# Designing a minibinder against a HEAT repeat protein

A tryptophan offered its broad aromatic face from a helix in the middle of the binding site, with a second tryptophan toward one end. The target was a HEAT repeat domain-containing protein from Bacteroidales, possibly a single domain of it. The structures and binding effects described here were all computed, and none was measured.

Target sequence: MTKNEILNSDWGVRCSAAGNPNTPVEVLTELAKDSNRSVRLNAAWNPNTPVEVLTELAKDSNRSVRLNAAENPNTPVEVLTELAKDSDWSVRRSAAGNLNTPVEVLTELAKDSNCDVRRSAAGNPNTPVEVLTELAKDSDWSVRCSAAGNPNTPVEVLTELAKDSNCDVRRSAAGNP

Starting minibinder, 68 residues: SARDITEEFLDRMRHILRKNPGDEPAQEVMEQFYDFIDQEPYMTVEQRRASKAAIFAAYQEFLAEQAQ

The predicted pose of the binder on its target:
């Protein structure tokens, strides 16, 4: 189908094109501006959506669109930094889980008021050892559990987590290779 | 596991779609299952993205069946 044929089709065709990795970037650029949120949501998920388009999707009024932009592997560092300050905790949680999120942003997300955001930061392989050491002492057991599962958590920290009061934390620490 | 959860969602989605055919119900169902994936407490970013791809593929299969 041509660009104009897709853009003039019903929302189902536009939605399918937005989620298709092979859709040309010229079409994805227009689908990212679609009035239908499911079309924009799929464009934000799409692994081939250009950086400039992801920058706009990260400002979308719809939380789920911003969430998908925060999880997209092509979302640039500057955009992830802004998504890490999003009013919605689920967007910040997704930014904390992104492999491109910079260390200083992860350090801030590790101090987030929301435990799901801190848990996501604790699970990120790029989170620094000193930050993981602090997350291993978090008041929330699920955050400690995530730190216990992180491949970069130091052995001495895992030894302490193996003595944790919470059984799921102990189990996670014991399973860490 | 994330795979087991995704397969459960796919089975439930297919059941709902068969009982509620039509384009608008299919969009609403796809969005509901994306939202369920977003609420899963232990999925990583990569696991959520893979699960959404599976949900999307099932949605596309359903649309293709309706066109026949």
């Amino acid at each position: 189908m041509t660009k104009n044929e897709i853009l003039n089709s019903d929302w189902g065709v536009r939605c399918s094109a937005a989620g298709n990795p092979n859709t040309p970037v010229e079409v994805l650029t227009e689908l990212a501006k679609d009035s239908n949120r499911s079309v924009r949501l799929n464009a934000a998920w799409n692994p081939n959506t250009p950086v400039e388009v992801l920058t706009e999707l990260a400002k979308d009024s719809n939380r789920s669109v911003r969430l998908n932009a925060a999880e997209n592997p092509n979302t640039p560092v500057e955009v992830l930094t802004e998504l890490a300050k999003d009013s919605d905790w689920s967007v910040r949680r997704s930014a904390a889980g992104n492999l491109n999120t910079p260390v200083e942003v992860l350090t801030e997300l590790a101090k987030d008021s929301n435990c799901d955001v801190r848990r996501s930061a604790a699970g990120n392989p790029n989170t620094p050892v000193e930050v993981l050491t602090e997350l291993a002492k978090d008041s929330d057991w699920s955050v400690r559990c995530s730190a216990a599962g992180n491949p970069n958590t130091p052995v001495e920290v895992l030894t302490e987590l193996a003595k944790d009061s919470n059984c799921d934390v102990r189990r996670s620490a014991a399973g860490n290779p | 596991s994330a795979r087991d959860i995704t397969e459960e969602f796919l089975d439930r989605m297919r059941h709902i779609l068969r009982k509620n055919p039509g384009d608008e119900p299919a969009q609403e169902v796809m969005e509901q299952f994306y939202d369920f994936i977003d609420q899963e407490p232990y999925m990583t970013v990569e696991q959520r993205r893979a699960s959404k791809a599976a949900i999307f593929a099932a949605y596309q299969e359903f649309l293709a069946e309706q066109a026949q």

The binder met the target through helices 2 and 3 and the loop between them. Each variant was compared with the parent sequence, the best design up to that point.

## Y59F

Binder Tyr59, in helix 3, rested against target Trp11. Removing its hydroxyl left predicted binding essentially unchanged. Phe59 kept that contact and reached target Cys15, suggesting that the ring alone sufficed. The substitution was not kept.

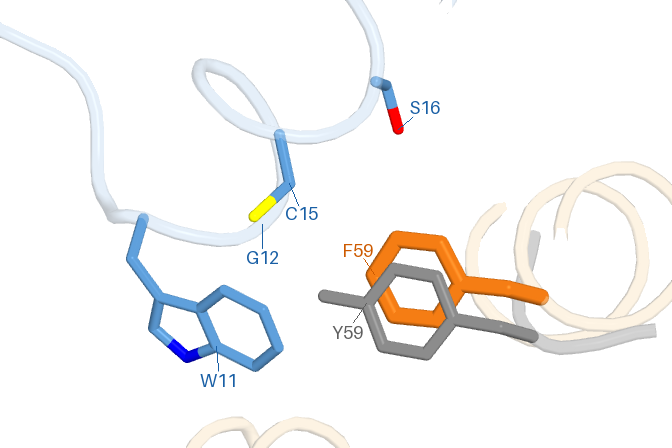
Y59F beside target Trp11 and Cys15, with the old side chain gray, the new one orange and target residues blue. Here and below, any dashes link polar atoms that lie close in one sampled model; the text goes by what most predictions agree on, which may be fewer bonds.

## R49F

Binder Arg49, in helix 3, lay against target Trp45, Glu71 and Pro73 and formed hydrogen bonds with Trp45. With phenylalanine there, the design was far less likely to bind, by the model. No reliable binding pose emerged. Arginine combines a long reach with a polar tip, which a rigid hydrocarbon ring probably could not replace.

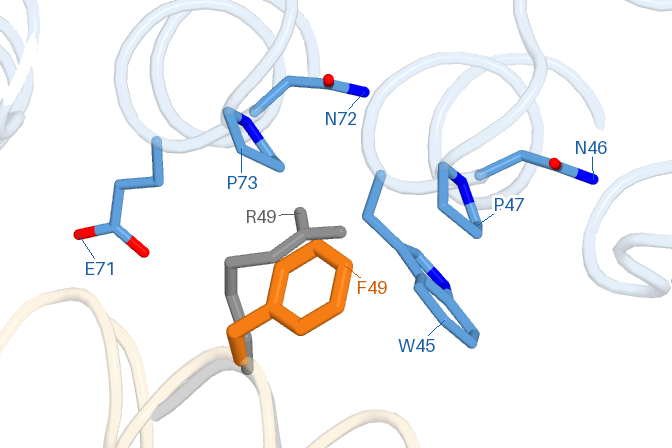
R49F near target Trp45, Glu71 and Pro73.

## D38E and F56T

Binder Asp38, in helix 2, touched target Leu67, sat near the like-charged Glu71 and made a backbone hydrogen bond with Arg93. Binder Phe56, in helix 3, covered target Cys15, Ser16, Gly19 and Asn42. The pair of substitutions was predicted to destabilize the complex severely. The binder could not be placed with confidence, so either the longer acid or the lost ring might have been responsible.

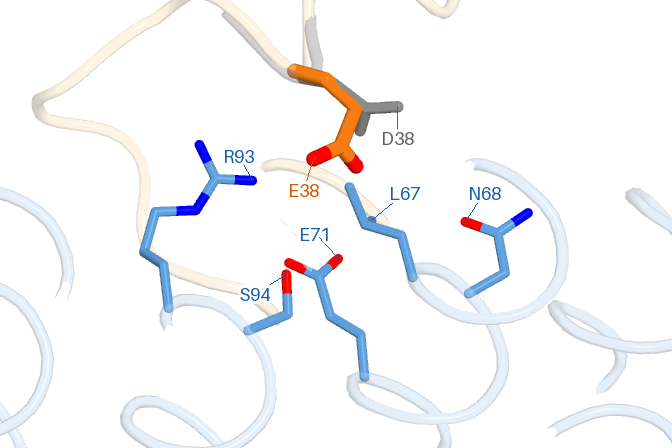
D38E, laid onto the parent's pose, near target Leu67, Glu71 and Arg93.

## K52R and L63M

In binder helix 3, Lys52 lay across target Trp45 and hydrogen-bonded to Asn68, while Leu63 grazed target Gly12 and Ser16. Predicted binding was much weaker. Arg52 still bonded to Asn68 and gained a salt bridge with target Glu71, but left Trp45; Met63 made no lasting contact. Leaving the tryptophan may have outweighed the new ion pair, although neither substitution was tested alone.

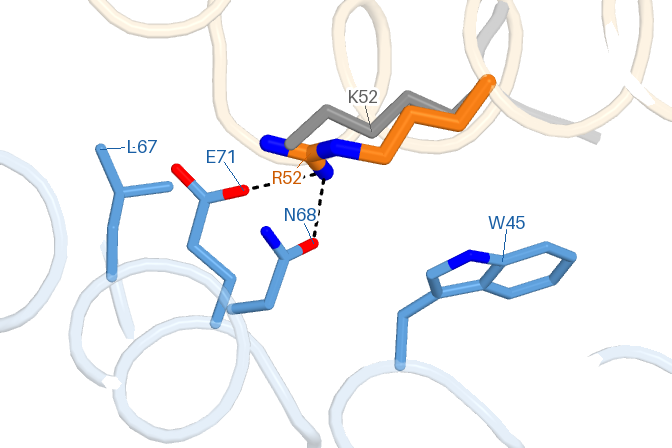
K52R among target Trp45, Asn68 and Glu71.

## Q27A

Binder Gln27, in helix 2, touched target Trp11 and Ser38 and hydrogen-bonded to Asn36 and Ser38. Trimming it to alanine was predicted to strengthen binding. Ala27 gave up those bonds but stayed against Trp11, which binder Glu28 now also reached. Binder Tyr59 left Trp11 and bonded to the backbone of target Gly12. The smaller side chain probably let the helix settle around the tryptophan. This variant became the parent sequence.

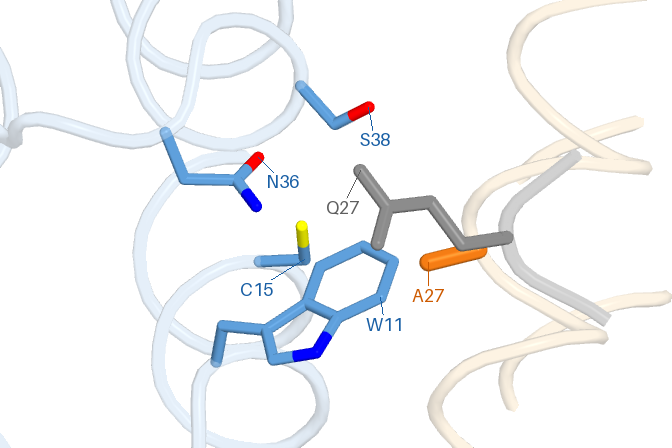
Q27A beside target Trp11, Asn36 and Ser38.

## E7Q and D23S

Binder Glu7, in helix 1, had no steady target contact, while Asp23, in helix 2, sat close to target Asp10. Together the substitutions were predicted to stabilize the complex. Ser23 hydrogen-bonded to Asp10 and touched target Gly12. Binder Glu24 joined in, contacting Asp10 despite their shared charge and bonding to the Trp11 backbone. Trading repulsion for a hydrogen bond was a plausible cause, though Gln7, still off the interface, could have contributed. Both were carried forward into the new parent sequence.

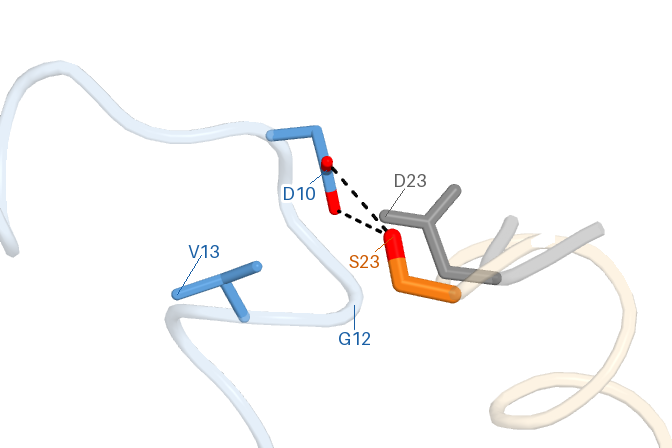
D23S next to target Asp10 and Gly12.

## F33K and Y34F

In binder helix 2, Phe33 made no regular target contact, whereas Tyr34 leaned on target Leu41 and hydrogen-bonded to Asn42. This variant was less likely to bind, by the model. Phe34 retained only Leu41, and binder Arg49 loosened its hold on target Trp45. Lys33 stayed off the interface but may have disturbed the binder's own packing.

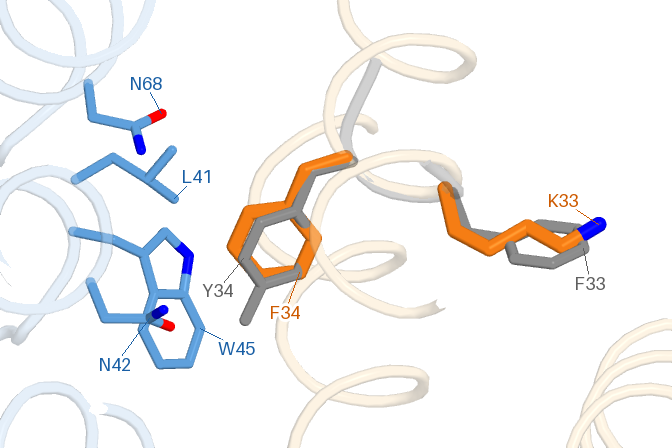
Y34F and F33K, with target Leu41, Asn42 and Trp45.

## F56N and Y59F

Binder Phe56 now spanned target Ser16, Gly19 and Asn20, and Tyr59 touched Ser16 while bonding to the Gly12 backbone. The substitutions were predicted to weaken binding. Asn56 touched Gly19 and hydrogen-bonded to target Asn42, while Phe59 lay on Cys15 and Ser16 without the backbone bond. Reduced coverage at position 56 was a possible cause, but the pair could not establish it.

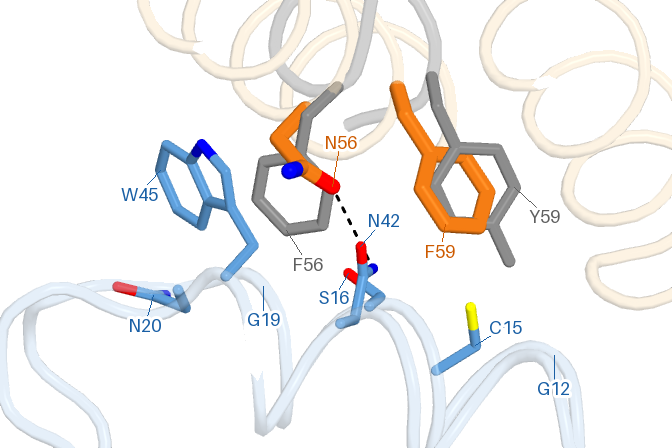
F56N and Y59F over target Gly12, Cys15, Ser16, Gly19 and Asn42.

## Y59F in the updated parent sequence

Here only binder Tyr59 changed, removing the hydroxyl from a residue that bonded to target Gly12 and touched Ser16. Predicted binding stayed about level. Phe59 settled against target Cys15 and Ser16, so the hydrogen bond appeared dispensable. The parent sequence was retained.

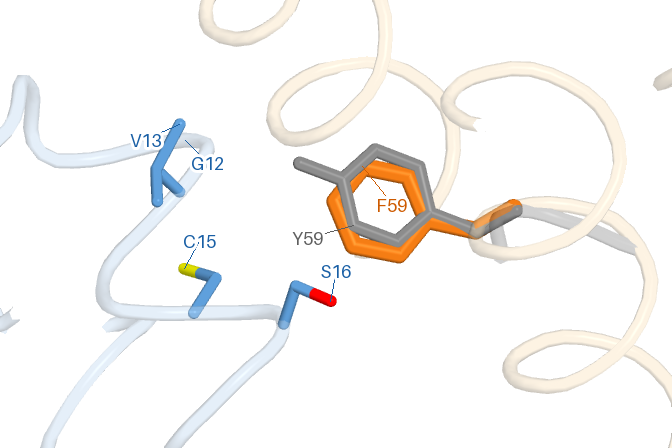
Y59F near target Gly12, Cys15 and Ser16.

## E28K and Y34F

Binder Glu28, in helix 2, rested on target Trp11, and Tyr34 engaged target Leu41 and Asn42. The variant was about as likely to bind, by the model, and was not adopted. Lys28 only brushed Trp11, and Phe34 again kept Leu41 alone. That tolerance cast suspicion on F33K for the earlier decline.

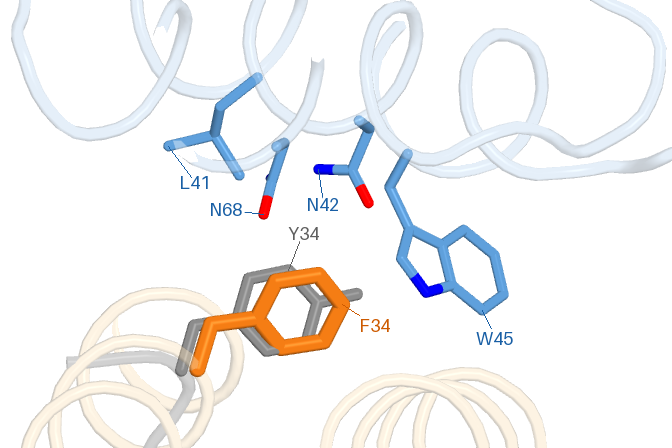
Y34F beside target Leu41 and Asn42.

## F56N

Binder Phe56, lying over target Ser16, Gly19 and Asn20, was replaced on its own. Predicted binding was weaker. Asn56 bonded to target Asn42 but, of the original patch, touched only Gly19. Glycine leaves room for a broad ring to lie close to a helix, and a small amide probably could not fill that space.

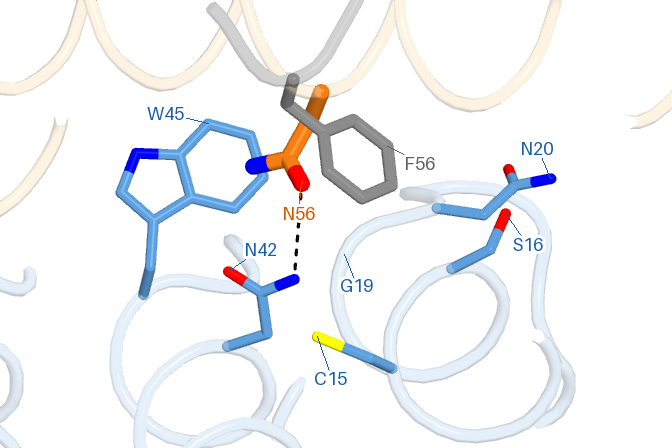
F56N over target Ser16, Gly19, Asn20 and Asn42.

## Y34F and F36L

Binder Tyr34 contacted target Leu41 and Asn42; Phe36, also in helix 2, had no steady target partner. The predicted stability of the complex hardly moved, and the parent sequence stood. Phe34 kept Leu41, and Leu36 remained off the interface. Once more, the bond to Asn42 seemed optional.

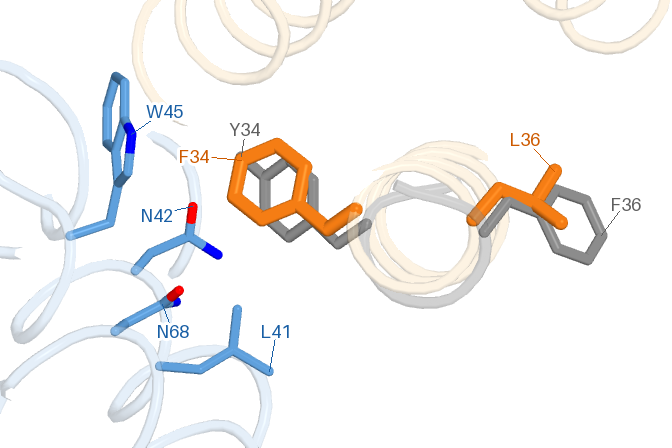
Y34F and F36L, with target Leu41 and Asn42.

## P25S and F56N

Binder Pro25, early in helix 2, did not consistently touch the target, while Phe56 covered the patch around target Gly19. This combination was predicted to weaken binding greatly. Asn56 made the same contacts as before, and Ser25 made no steady ones. The drop exceeded that of F56N alone, perhaps because proline had braced the start of the helix.

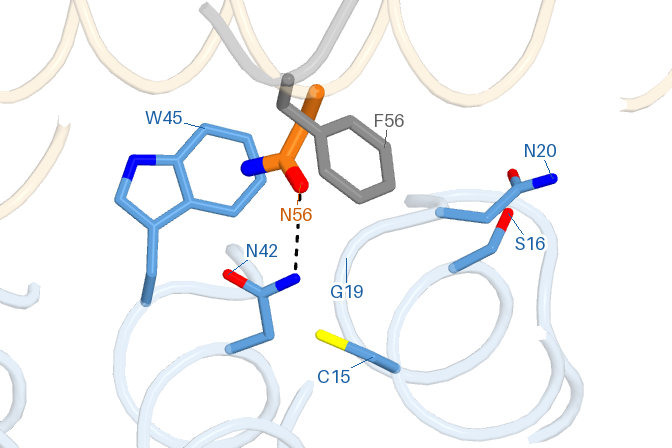
F56N near target Gly19 and Asn42.

## E28K and E31N

Binder Glu28 touched target Trp11. One turn along, Glu31 formed a salt bridge with target Arg37, hydrogen-bonded to Ser38 and contacted Leu41. Predicted binding was similar, so neither substitution was kept. Lys28 stayed on Trp11, while Asn31 preserved only the Ser38 bond. The salt bridge may have been worth little, as is common near solvent.

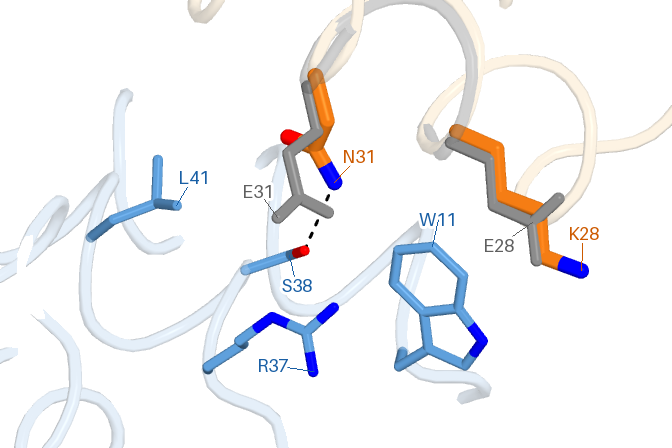
E31N and E28K, with target Trp11, Arg37, Ser38 and Leu41.

## R48Q

Binder Arg48, in helix 3, lay against target Glu71 in a salt bridge, close to the like-charged Arg93. Glutamine was predicted to destabilize the complex. Gln48 scarcely reached either residue. Binder Lys52 picked up a salt bridge with Glu71, apparently without making up for the arginine's reach and charge.

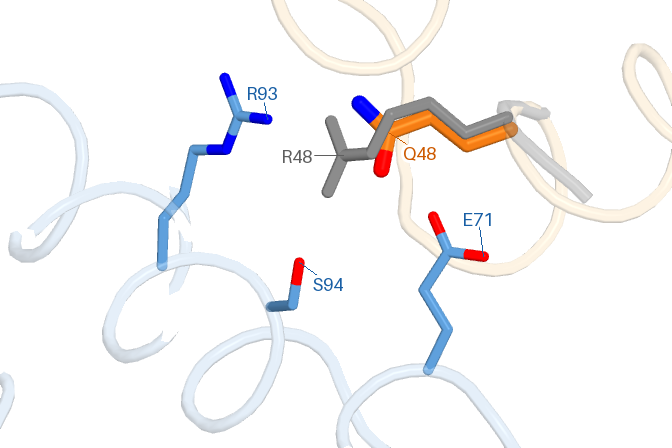
R48Q near target Glu71 and Arg93.

## E24F and R49Q

Binder Glu24, in helix 2, contacted target Asp10 and Trp11 and bonded to the latter's backbone. Binder Arg49 engaged target Trp45, Glu71 and Pro73. Predicted binding fell sharply. Phe24 found no steady partner, binder Ser23 lost its contacts, and Gln49 made only a hydrogen bond to the Glu71 backbone. The result fitted a need for arginine at 49, but both regions were disrupted.

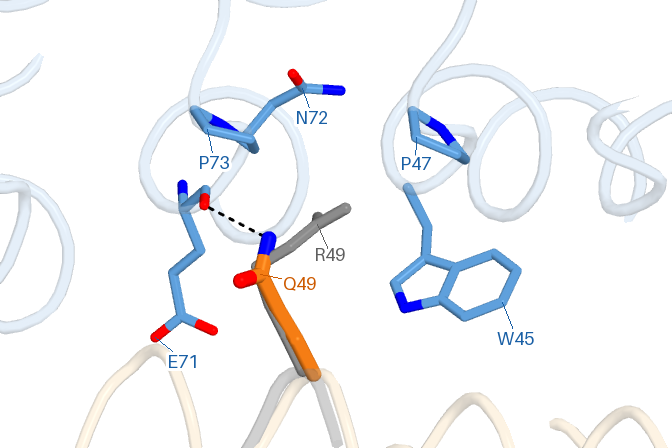
R49Q near target Trp45, Glu71 and Pro73.

## The best design

The best design carried E7Q, D23S and Q27A. It was far more likely to bind than the starting design, by the model, and its interface was predicted with confidence.

Final sequence: SARDITQEFLDRMRHILRKNPGSEPAAEVMEQFYDFIDQEPYMTVEQRRASKAAIFAAYQEFLAEQAQ

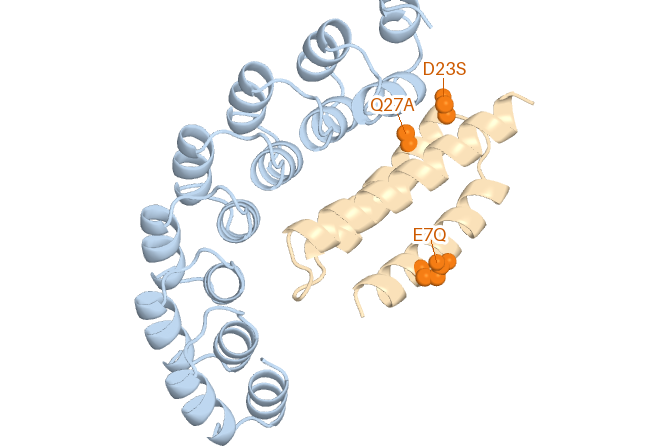
The final complex, with the target pale blue, the binder pale orange and the side chains that differ from the start as orange spheres.

## What this target wants

The predictions favored a helix 3 with long, basic side chains around target Trp45 and Glu71: Arg48, Arg49 and, less certainly, Lys52. They also favored the broad ring of binder Phe56 over target Gly19. On helix 2, they preferred a small residue at 27 against target Trp11 and probably a neutral hydrogen-bonding residue at 23 beside target Asp10.

Either tyrosine or phenylalanine served at binder positions 34 and 59, and the acids at 28 and 31 appeared replaceable. The predictions argued against neutralizing Arg48, replacing Arg49 or shrinking Phe56. Paired substitutions also suggested caution with binder Pro25 and Phe33, even though neither steadily touched the target.